Side-chain replacements in an antibody Fv modelled against a MarR-type protein

The surface covered by the binder runs along a helix of the target, mixing basic and hydrophobic side chains, and extends onto neighbouring strands and loops. The target is an HTH marR-type domain-containing protein from Eubacteriales, and the binder is an antibody Fv. All structures and all changes in binding come from computation, not experiment.

Target sequence: MDLTVNEMHLLESVEKNGDNGITISDIAEDLHITLPSVTIAINKLMKKGYVEKKRGGSDGRMVYVVLTRHGHRVNLVHHKFHEDMVSAVSGELSEEEKDVLIIGMTKLNQFFQRKIVIMEE

Starting Fv: VH: EVKLEESGGGLVQPGGSMKLSCATSGFTFSDYVMDWVRQSPEKGLEWVAEILPKFLFYATYYAESVKGRFTISRDDSKRRVYLQMNTLRAEDTGIYYCTGTPFGSFYTDYWGQGTLVTVSA VL: DVVMTQTPLSLPVSLGNQASISCRSSQSLLLSNGNTYLHWYLQKPGQSPKLLIYKVSNRASGVPDRFSGSGSGTDFTLKISRVEAEDLGVYFCSQDTYRNITFGSGTKLEIK

A model of the two together, with the target as the first chain:
Amino acid sequence: MDLTVNEMHLLESVEKNGDNGITISDIAEDLHITLPSVTIAINKLMKKGYVEKKRGGSDGRMVYVVLTRHGHRVNLVHHKFHEDMVSAVSGELSEEEKDVLIIGMTKLNQFFQRKIVIMEE
Amino acid sequence: EVKLEESGGGLVQPGGSMKLSCATSGFTFSDYVMDWVRQSPEKGLEWVAEILPKFLFYATYYAESVKGRFTISRDDSKRRVYLQMNTLRAEDTGIYYCTGTPFGSFYTDYWGQGTLVTVSA
Amino acid sequence: DVVMTQTPLSLPVSLGNQASISCRSSQSLLLSNGNTYLHWYLQKPGQSPKLLIYKVSNRASGVPDRFSGSGSGTDFTLKISRVEAEDLGVYFCSQDTYRNITFGSGTKLEIK
Repeated sequence: MDLTVNEMHLLESVEKNGDNGITISDIAEDLHITLPSVTIAINKLMKKGYVEKKRGGSDGRMVYVVLTRHGHRVNLVHHKFHEDMVSAVSGELSEEEKDVLIIGMTKLNQFFQRKIVIMEE
Repeated sequence: EVKLEESGGGLVQPGGSMKLSCATSGFTFSDYVMDWVRQSPEKGLEWVAEILPKFLFYATYYAESVKGRFTISRDDSKRRVYLQMNTLRAEDTGIYYCTGTPFGSFYTDYWGQGTLVTVSA
Repeated sequence: DVVMTQTPLSLPVSLGNQASISCRSSQSLLLSNGNTYLHWYLQKPGQSPKLLIYKVSNRASGVPDRFSGSGSGTDFTLKISRVEAEDLGVYFCSQDTYRNITFGSGTKLEIK
């Protein structure tokens, strides 16, 4: 398995801000976790090739985290898989049952994301 | 022998619609990532859209300049890729190439011959 | 988007001489995992582009060894050690490191 559930949430947080990216401080705020925890996770994701750091802001002093092409593809597959699975069964399930399904689909998507990494190498 | 053949181009008014098709043969289409790339004298080569194979849920991705207006799709049984272009603008004028790369390969260079799209009043 | 700047835009060269084409990116293409997704294409007159070099320095299948690529970070070079008539056309660099694939504006190689 190449990505944890927490790493997937980090990639989703980065994606929300598009090509502009997001600071480590804003990721920590978005996910309600500590700055050191975000820093450790971002460093691991950079080694995996999913994210990279980029300078920006009005004076170039801000450091933003952006998705790589590989990180973006992983998010696209994750979103499409989740959307298709929920859509296929949504008329048959209560909202509580949909929440459980989302958890299960998230775990399955982690398996497929590992497969994508192996095939792209 | 690998072949990619685009069709469906022509002259269209601004605001109009057009659907491009790409017929392929000579490779295992269902394993391929398919893209559209366009070329104009003013902007050169521009990536337009990408669609992933079935085992990656046909996830799609678009250049910001065409997002919301263009839709890439594929029919694996016919070994065809399509580009539905709506709300066309003058800046969409160019030669549109269909390209293919096997998933997991970096650089399979399969390009079609291109089809000309002219958006003019 | 990553801007890819090529120089020169036009390159006249005598047959048998060396040609050198520069490509510069607006931000580093070196990822923290060590990969650099910088590629070179040749578009011969009347044809679609064809891959020449991938990942900076790797020749695509069937590409003669007179073509070589080098560089790192933001600065990359394509060299043709002995230009032949079949090398005429427009050379493009490209990157697919980040969300959007972007291309250089092209360098037209002409025989003088």

Numbering is sequential along each chain, and binder residues are labelled heavy or light. Initially, heavy E50 forms salt bridges with target R69 and R73, while heavy F57, A59 and Y61 cover the helical face from target H72 to F81. Light CDR-L3 surrounds target R69, and CDR-L1 reaches target E52. Each candidate is built on and compared with the incumbent, the best design so far, beginning with the starting Fv.

The candidate heavy G104V + light R99E ranks worse. In the incumbent, heavy G104 of CDR-H3 grazes the target's C-terminus, and light R99 of CDR-L3 lies against target H72, with a backbone hydrogen bond to target R69. The candidate cannot be placed reliably on the target, so its contacts are unknown. Lost loop flexibility or an acid near target D19 could be responsible.

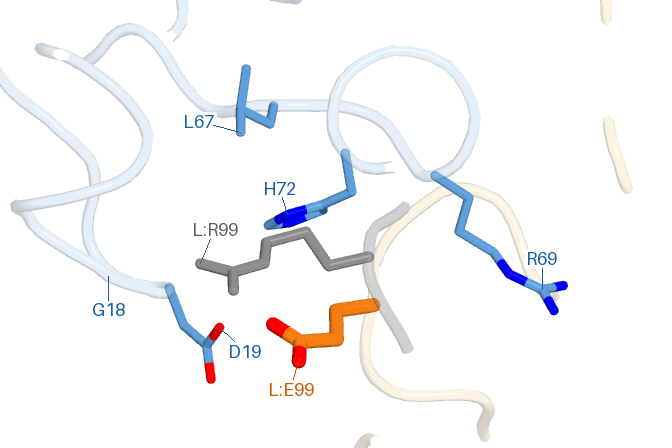
Light R99E near target D19, R69 and H72, with the old side chain gray, the new one orange and target residues blue. Here and below, any dashes link polar atoms that lie close in one sampled model; only those that persist from model to model count as bonds in the text.

With light R99K + I101P, predicted binding is stronger. The lysine keeps the contact with target H72 and adds a salt bridge to target D19, while the proline takes over the isoleucine's place against target R69. Elsewhere, light D96 pairs with target R69 and heavy F106 meets target R73. Better charge pairing and a stiffer CDR-L3 are both plausible contributors, and this candidate becomes the incumbent.

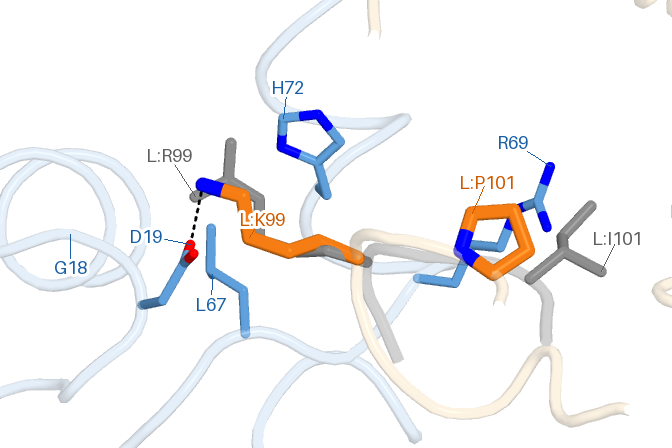
Light R99K + I101P with target D19, R69 and H72.

Heavy F103K + light Y98D leaves predicted binding about the same. Heavy F103 in CDR-H3 rests on target E120 and light Y98 in CDR-L3 on target V66, whereas their charged successors only brush target M119 and R69, respectively. Light N33 gains contact with target G49, and a salt bridge from heavy D35 to target R69 disappears. Either both rings are dispensable here or opposing effects cancel. The incumbent is retained.

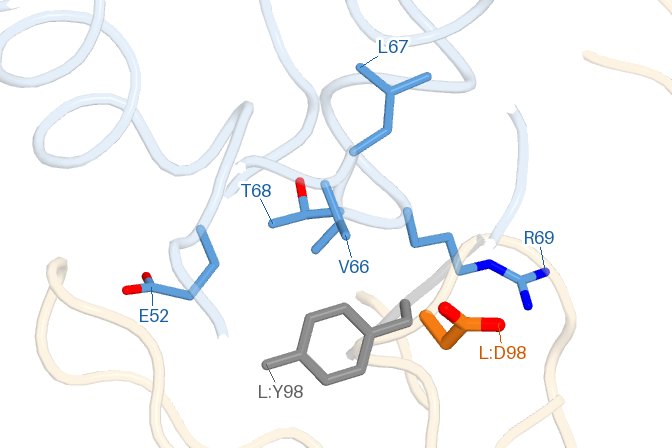
Light Y98D with target E52, V66, T68 and R69.

For heavy F103H, the modelled interface improves. The phenylalanine's contact with target E120 is lost, and the histidine finds no persistent partner, so the contacts do not explain the gain. A more polar ring may simply suit a position near the target's acidic tail. The replacement is carried forward.

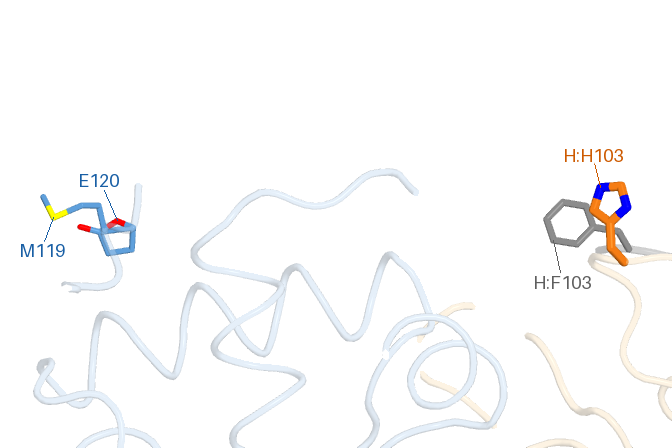
Heavy F103H beside target M119 and E120.

Heavy F57Y + light N100P is a better predicted binder. The CDR-H2 tyrosine preserves the phenylalanine's contacts with target V77, K80 and F81, including a backbone hydrogen bond to K80. In CDR-L3, the proline gives up the asparagine's marginal contact with target D19.

The larger changes lie elsewhere. Heavy H103 gains a backbone hydrogen bond to target R73, and light Y98 shifts from target V66 to K54 and T68, although heavy D35 parts from target R69 and light S32 from target M46. This suggests a resettling of the Fv, attributable to neither replacement alone. Both enter the incumbent.

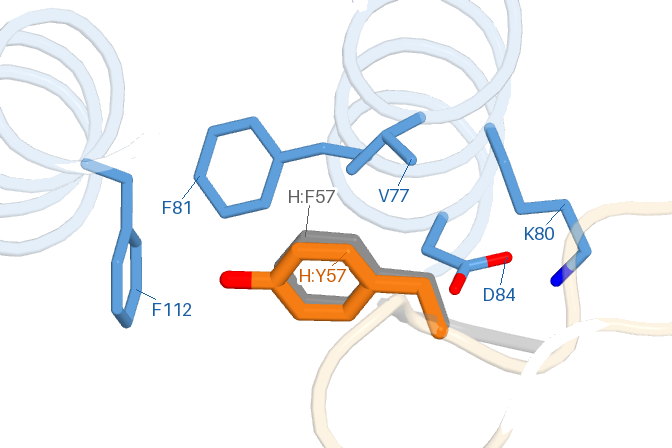
Heavy F57Y with target V77, K80 and F81, the old binder superposed on the new pose.

Heavy F106W + light T97F is expected to reduce affinity greatly. Heavy F106 in CDR-H3 lies against target R69, H70 and R73, but tryptophan retains only H70. Light F97 keeps the threonine's main-chain hydrogen bond with target R69 and adds contact with target T68. Although heavy D35 regains its salt bridge, light L31 leaves target T68, and the backbone hydrogen bonds of heavy Y57 and H103 are lost. The added bulk probably disturbs the fit around the start of the helix.

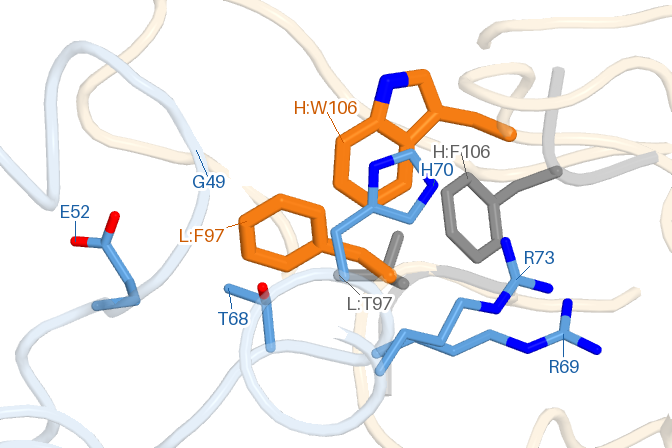
Heavy F106W + light T97F around target T68, R69, H70 and R73.

Heavy Y57S + A59Y, both in CDR-H2, ranks far worse. Serine abandons target V77 and F81 and scarcely reaches K80. Heavy A59 fits against target L76, V77 and K80, whereas tyrosine there touches only L76. Moving the ring along the loop thus uncovers much of the hydrophobic patch, which appears to favor a large residue at heavy 57 beside a small one at heavy 59.

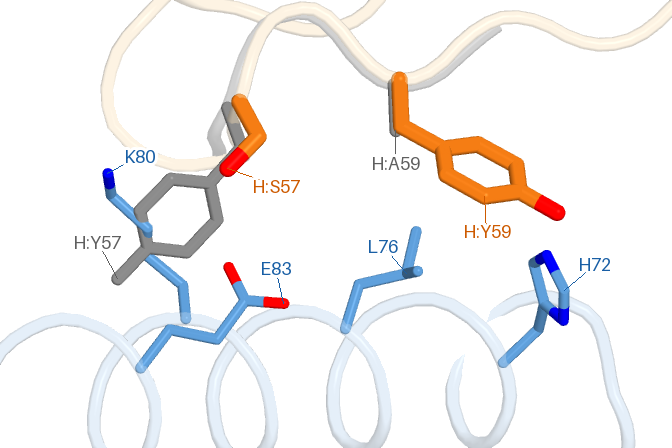
Heavy Y57S + A59Y near target L76 and K80, the old binder superposed on the new pose.

Predicted binding is much weaker with heavy F106K + light Y98A. The lysine holds none of the phenylalanine's contacts, perhaps because it is repelled by target R69 and R73. The alanine leaves target K54 and T68 and only skims R69. Heavy V33 and H103 also lose target R73, and heavy Y57 loses its hydrogen bond to target K80. Both ring sites are vacated together, so their costs cannot be separated.

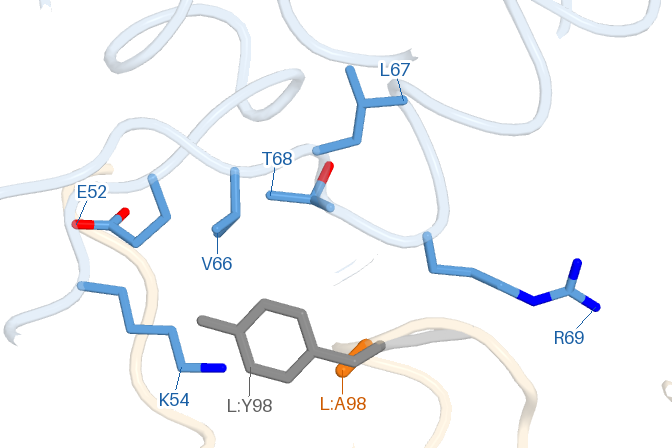
Light Y98A with target K54, T68 and R69.

The reversion light K99R gives a poorer predicted binder. Arginine still lies against target H72, but the salt bridge with target D19 is absent. Since the charge is unchanged, the preference probably reflects how well lysine's smaller tip fits this site. It also supports a role for lysine in the earlier gain from light R99K + I101P.

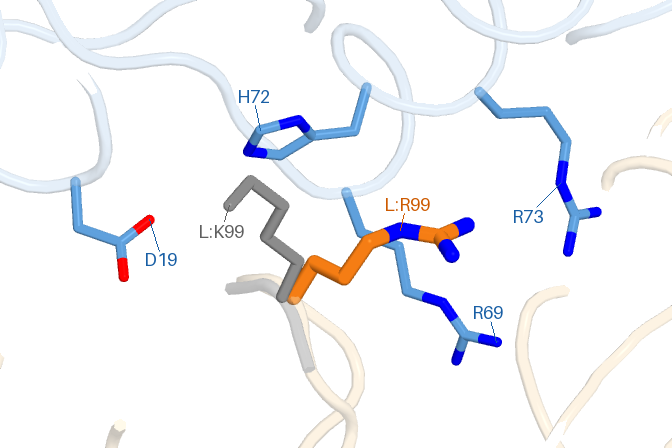
Light K99R with target D19, R69 and H72.

With heavy F106N + light Y98E, the modelled interface deteriorates sharply. These replacements remove the rings that cover target R69, H70 and R73 on the heavy side and target K54 and T68 on the light side. No dependable binding arrangement emerges, so new contacts cannot be assigned. Polar side chains presumably cannot supply the same broad surfaces.

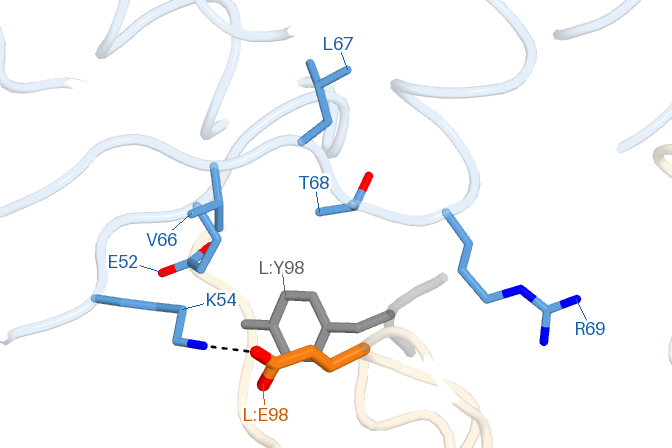
Light Y98E with target E52, K54, T68 and R69.

Light Y37R, in CDR-L1, is expected to reduce affinity substantially. The tyrosine rests against target H70, while arginine leaves it and makes only glancing contact with target E120. Heavy F106 loses target R69 and heavy H103 its hydrogen bond to target R73, and new contacts with target I116 and M46 do not compensate. The tyrosine may therefore support the neighbouring CDR-H3 as well as touching the target itself.

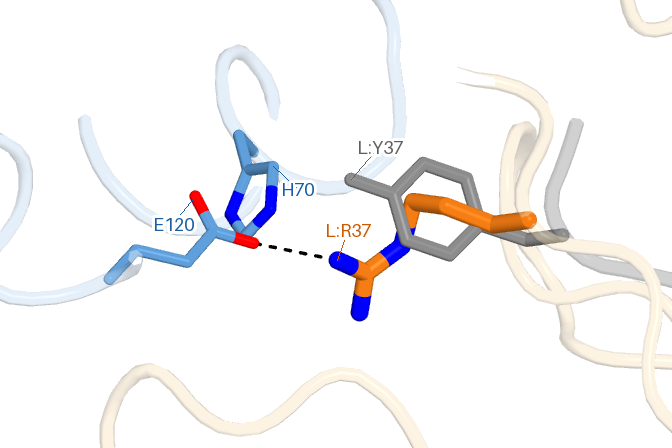
Light Y37R with target H70 and E120.

Light Y98K is a much poorer predicted binder. Lysine surrenders the tyrosine's contacts with target K54 and T68 and hardly meets R69, and heavy H103 again loses its hydrogen bond. This single replacement shows that light Y98 matters in the current incumbent. A positive charge between target K54 and R69 is probably unfavorable, in addition to the loss of the ring.

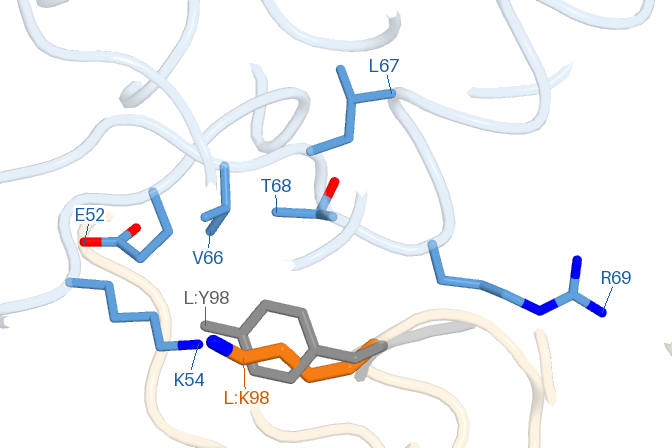
Light Y98K with target K54, T68 and R69.

For heavy Y57N + light P101E, predicted binding is far weaker. Asparagine keeps the contact and backbone hydrogen bond with target K80 but no longer covers V77 or F81. Glutamate loses the proline's contact with target R69 and forms no lasting salt bridge despite its complementary charge. Light K99 leaves target D19 and sits by the similarly charged R69, and light Y98 loses target K54. Reduced hydrophobic coverage and a rearranged CDR-L3 may both contribute.

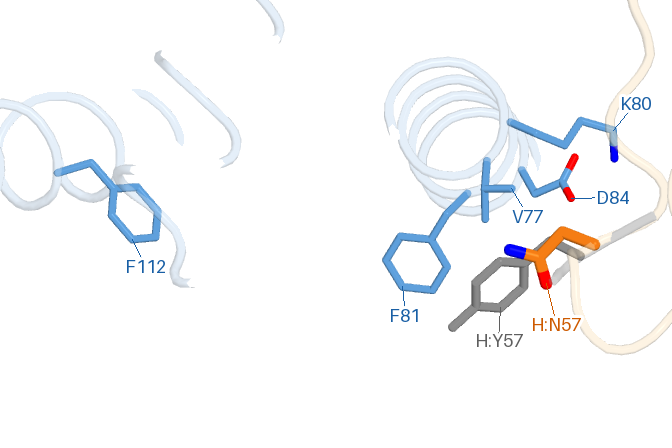
Heavy Y57N with target V77, K80 and F81.

Light Y98F + K99R ranks much worse. Phenylalanine lies against target E52 and V66 instead of K54 and T68. Arginine this time forms salt bridges with target E15 and D19 and a hydrogen bond to target H72, so the richer polar contacts do not account for the outcome. The drop exceeds that of light K99R alone, suggesting that the tyrosine hydroxyl helps position the ring.

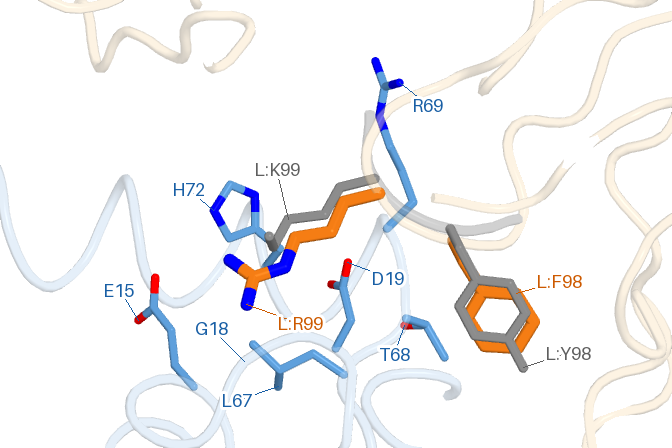
Light Y98F + K99R with target E15, D19, T68 and H72.

The modelled interface deteriorates with heavy E50Y + light Y37P. In CDR-H2, the glutamate's salt bridges to target R69 and R73 give way to tyrosine contacts with target R73 and L76. The proline loses target H70, heavy F106 disengages from both target arginines, and light Y98 slips from target K54 toward V66. Loss of the countercharge is a likely cost, though the proline may share responsibility.

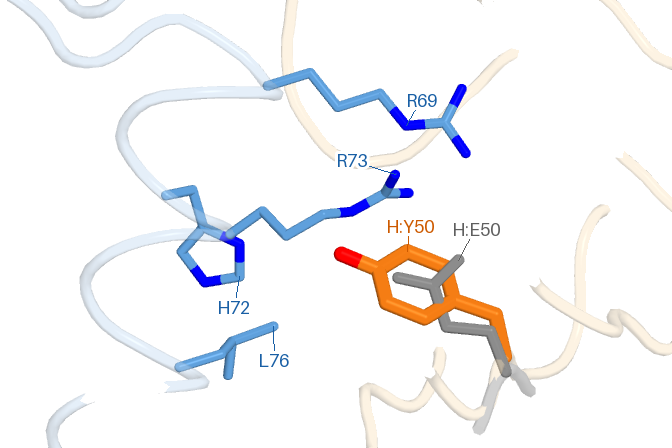
Heavy E50Y with target R69, R73 and L76.

Light N33G weakens predicted binding. The CDR-L1 asparagine lies against target K47, whereas glycine makes only faint contact with target M46 and K47. Light S32 regains target M46 without offsetting the loss. Even this peripheral side chain seems useful, through its contact or by limiting loop flexibility.

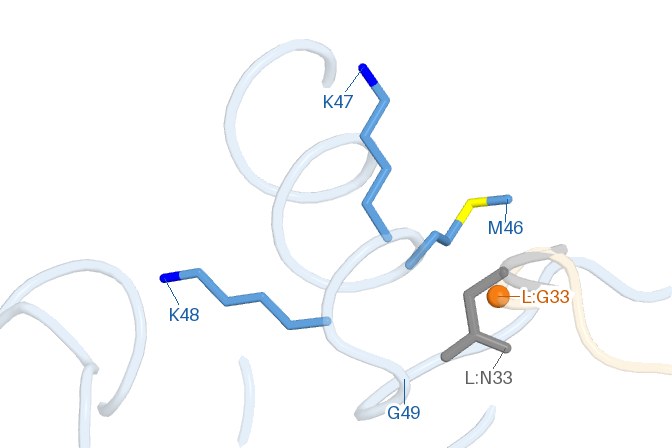
Light N33G with target M46 and K47.

The best design overall carries heavy F57Y + F103H and light R99K + N100P + I101P. It ranks far better than the starting Fv, and its interface is predicted with confidence.

Final Fv: VH: EVKLEESGGGLVQPGGSMKLSCATSGFTFSDYVMDWVRQSPEKGLEWVAEILPKFLYYATYYAESVKGRFTISRDDSKRRVYLQMNTLRAEDTGIYYCTGTPHGSFYTDYWGQGTLVTVSA VL: DVVMTQTPLSLPVSLGNQASISCRSSQSLLLSNGNTYLHWYLQKPGQSPKLLIYKVSNRASGVPDRFSGSGSGTDFTLKISRVEAEDLGVYFCSQDTYKPPTFGSGTKLEIK

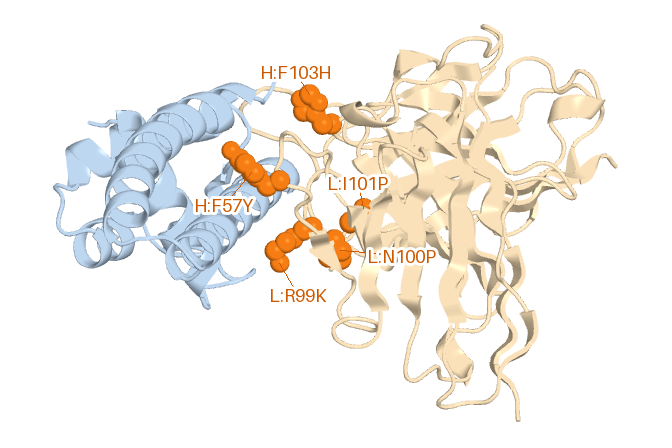
The final complex, with the target pale blue, the binder pale orange and side chains that differ from the start as orange spheres.

The predictions favor a binder that meets target R69 and R73 with both acids and ring surfaces: heavy E50 and light D96 supply the charge, heavy F106 and light P101 the packing, and light Y37 covers the adjacent target H70. Further along the helix, target L76, V77, K80 and F81 appear best served by an aromatic residue at heavy 57 and a small one at heavy 59. Several of these preferences rest on paired replacements or on contacts alone.

Single replacements give firmer support to tyrosine at light 37, tyrosine at light 98 against target K54 and T68, lysine at light 99 by target D19, asparagine at light 33 by target K47, and histidine over phenylalanine at heavy 103. The predictions argue against positive charge in place of the rings around target R69 and H70, extra bulk at heavy 106 and light 97 together, and small polar residues at heavy 57. Added salt bridges are no guarantee of better predicted binding when the neighbouring rings shift.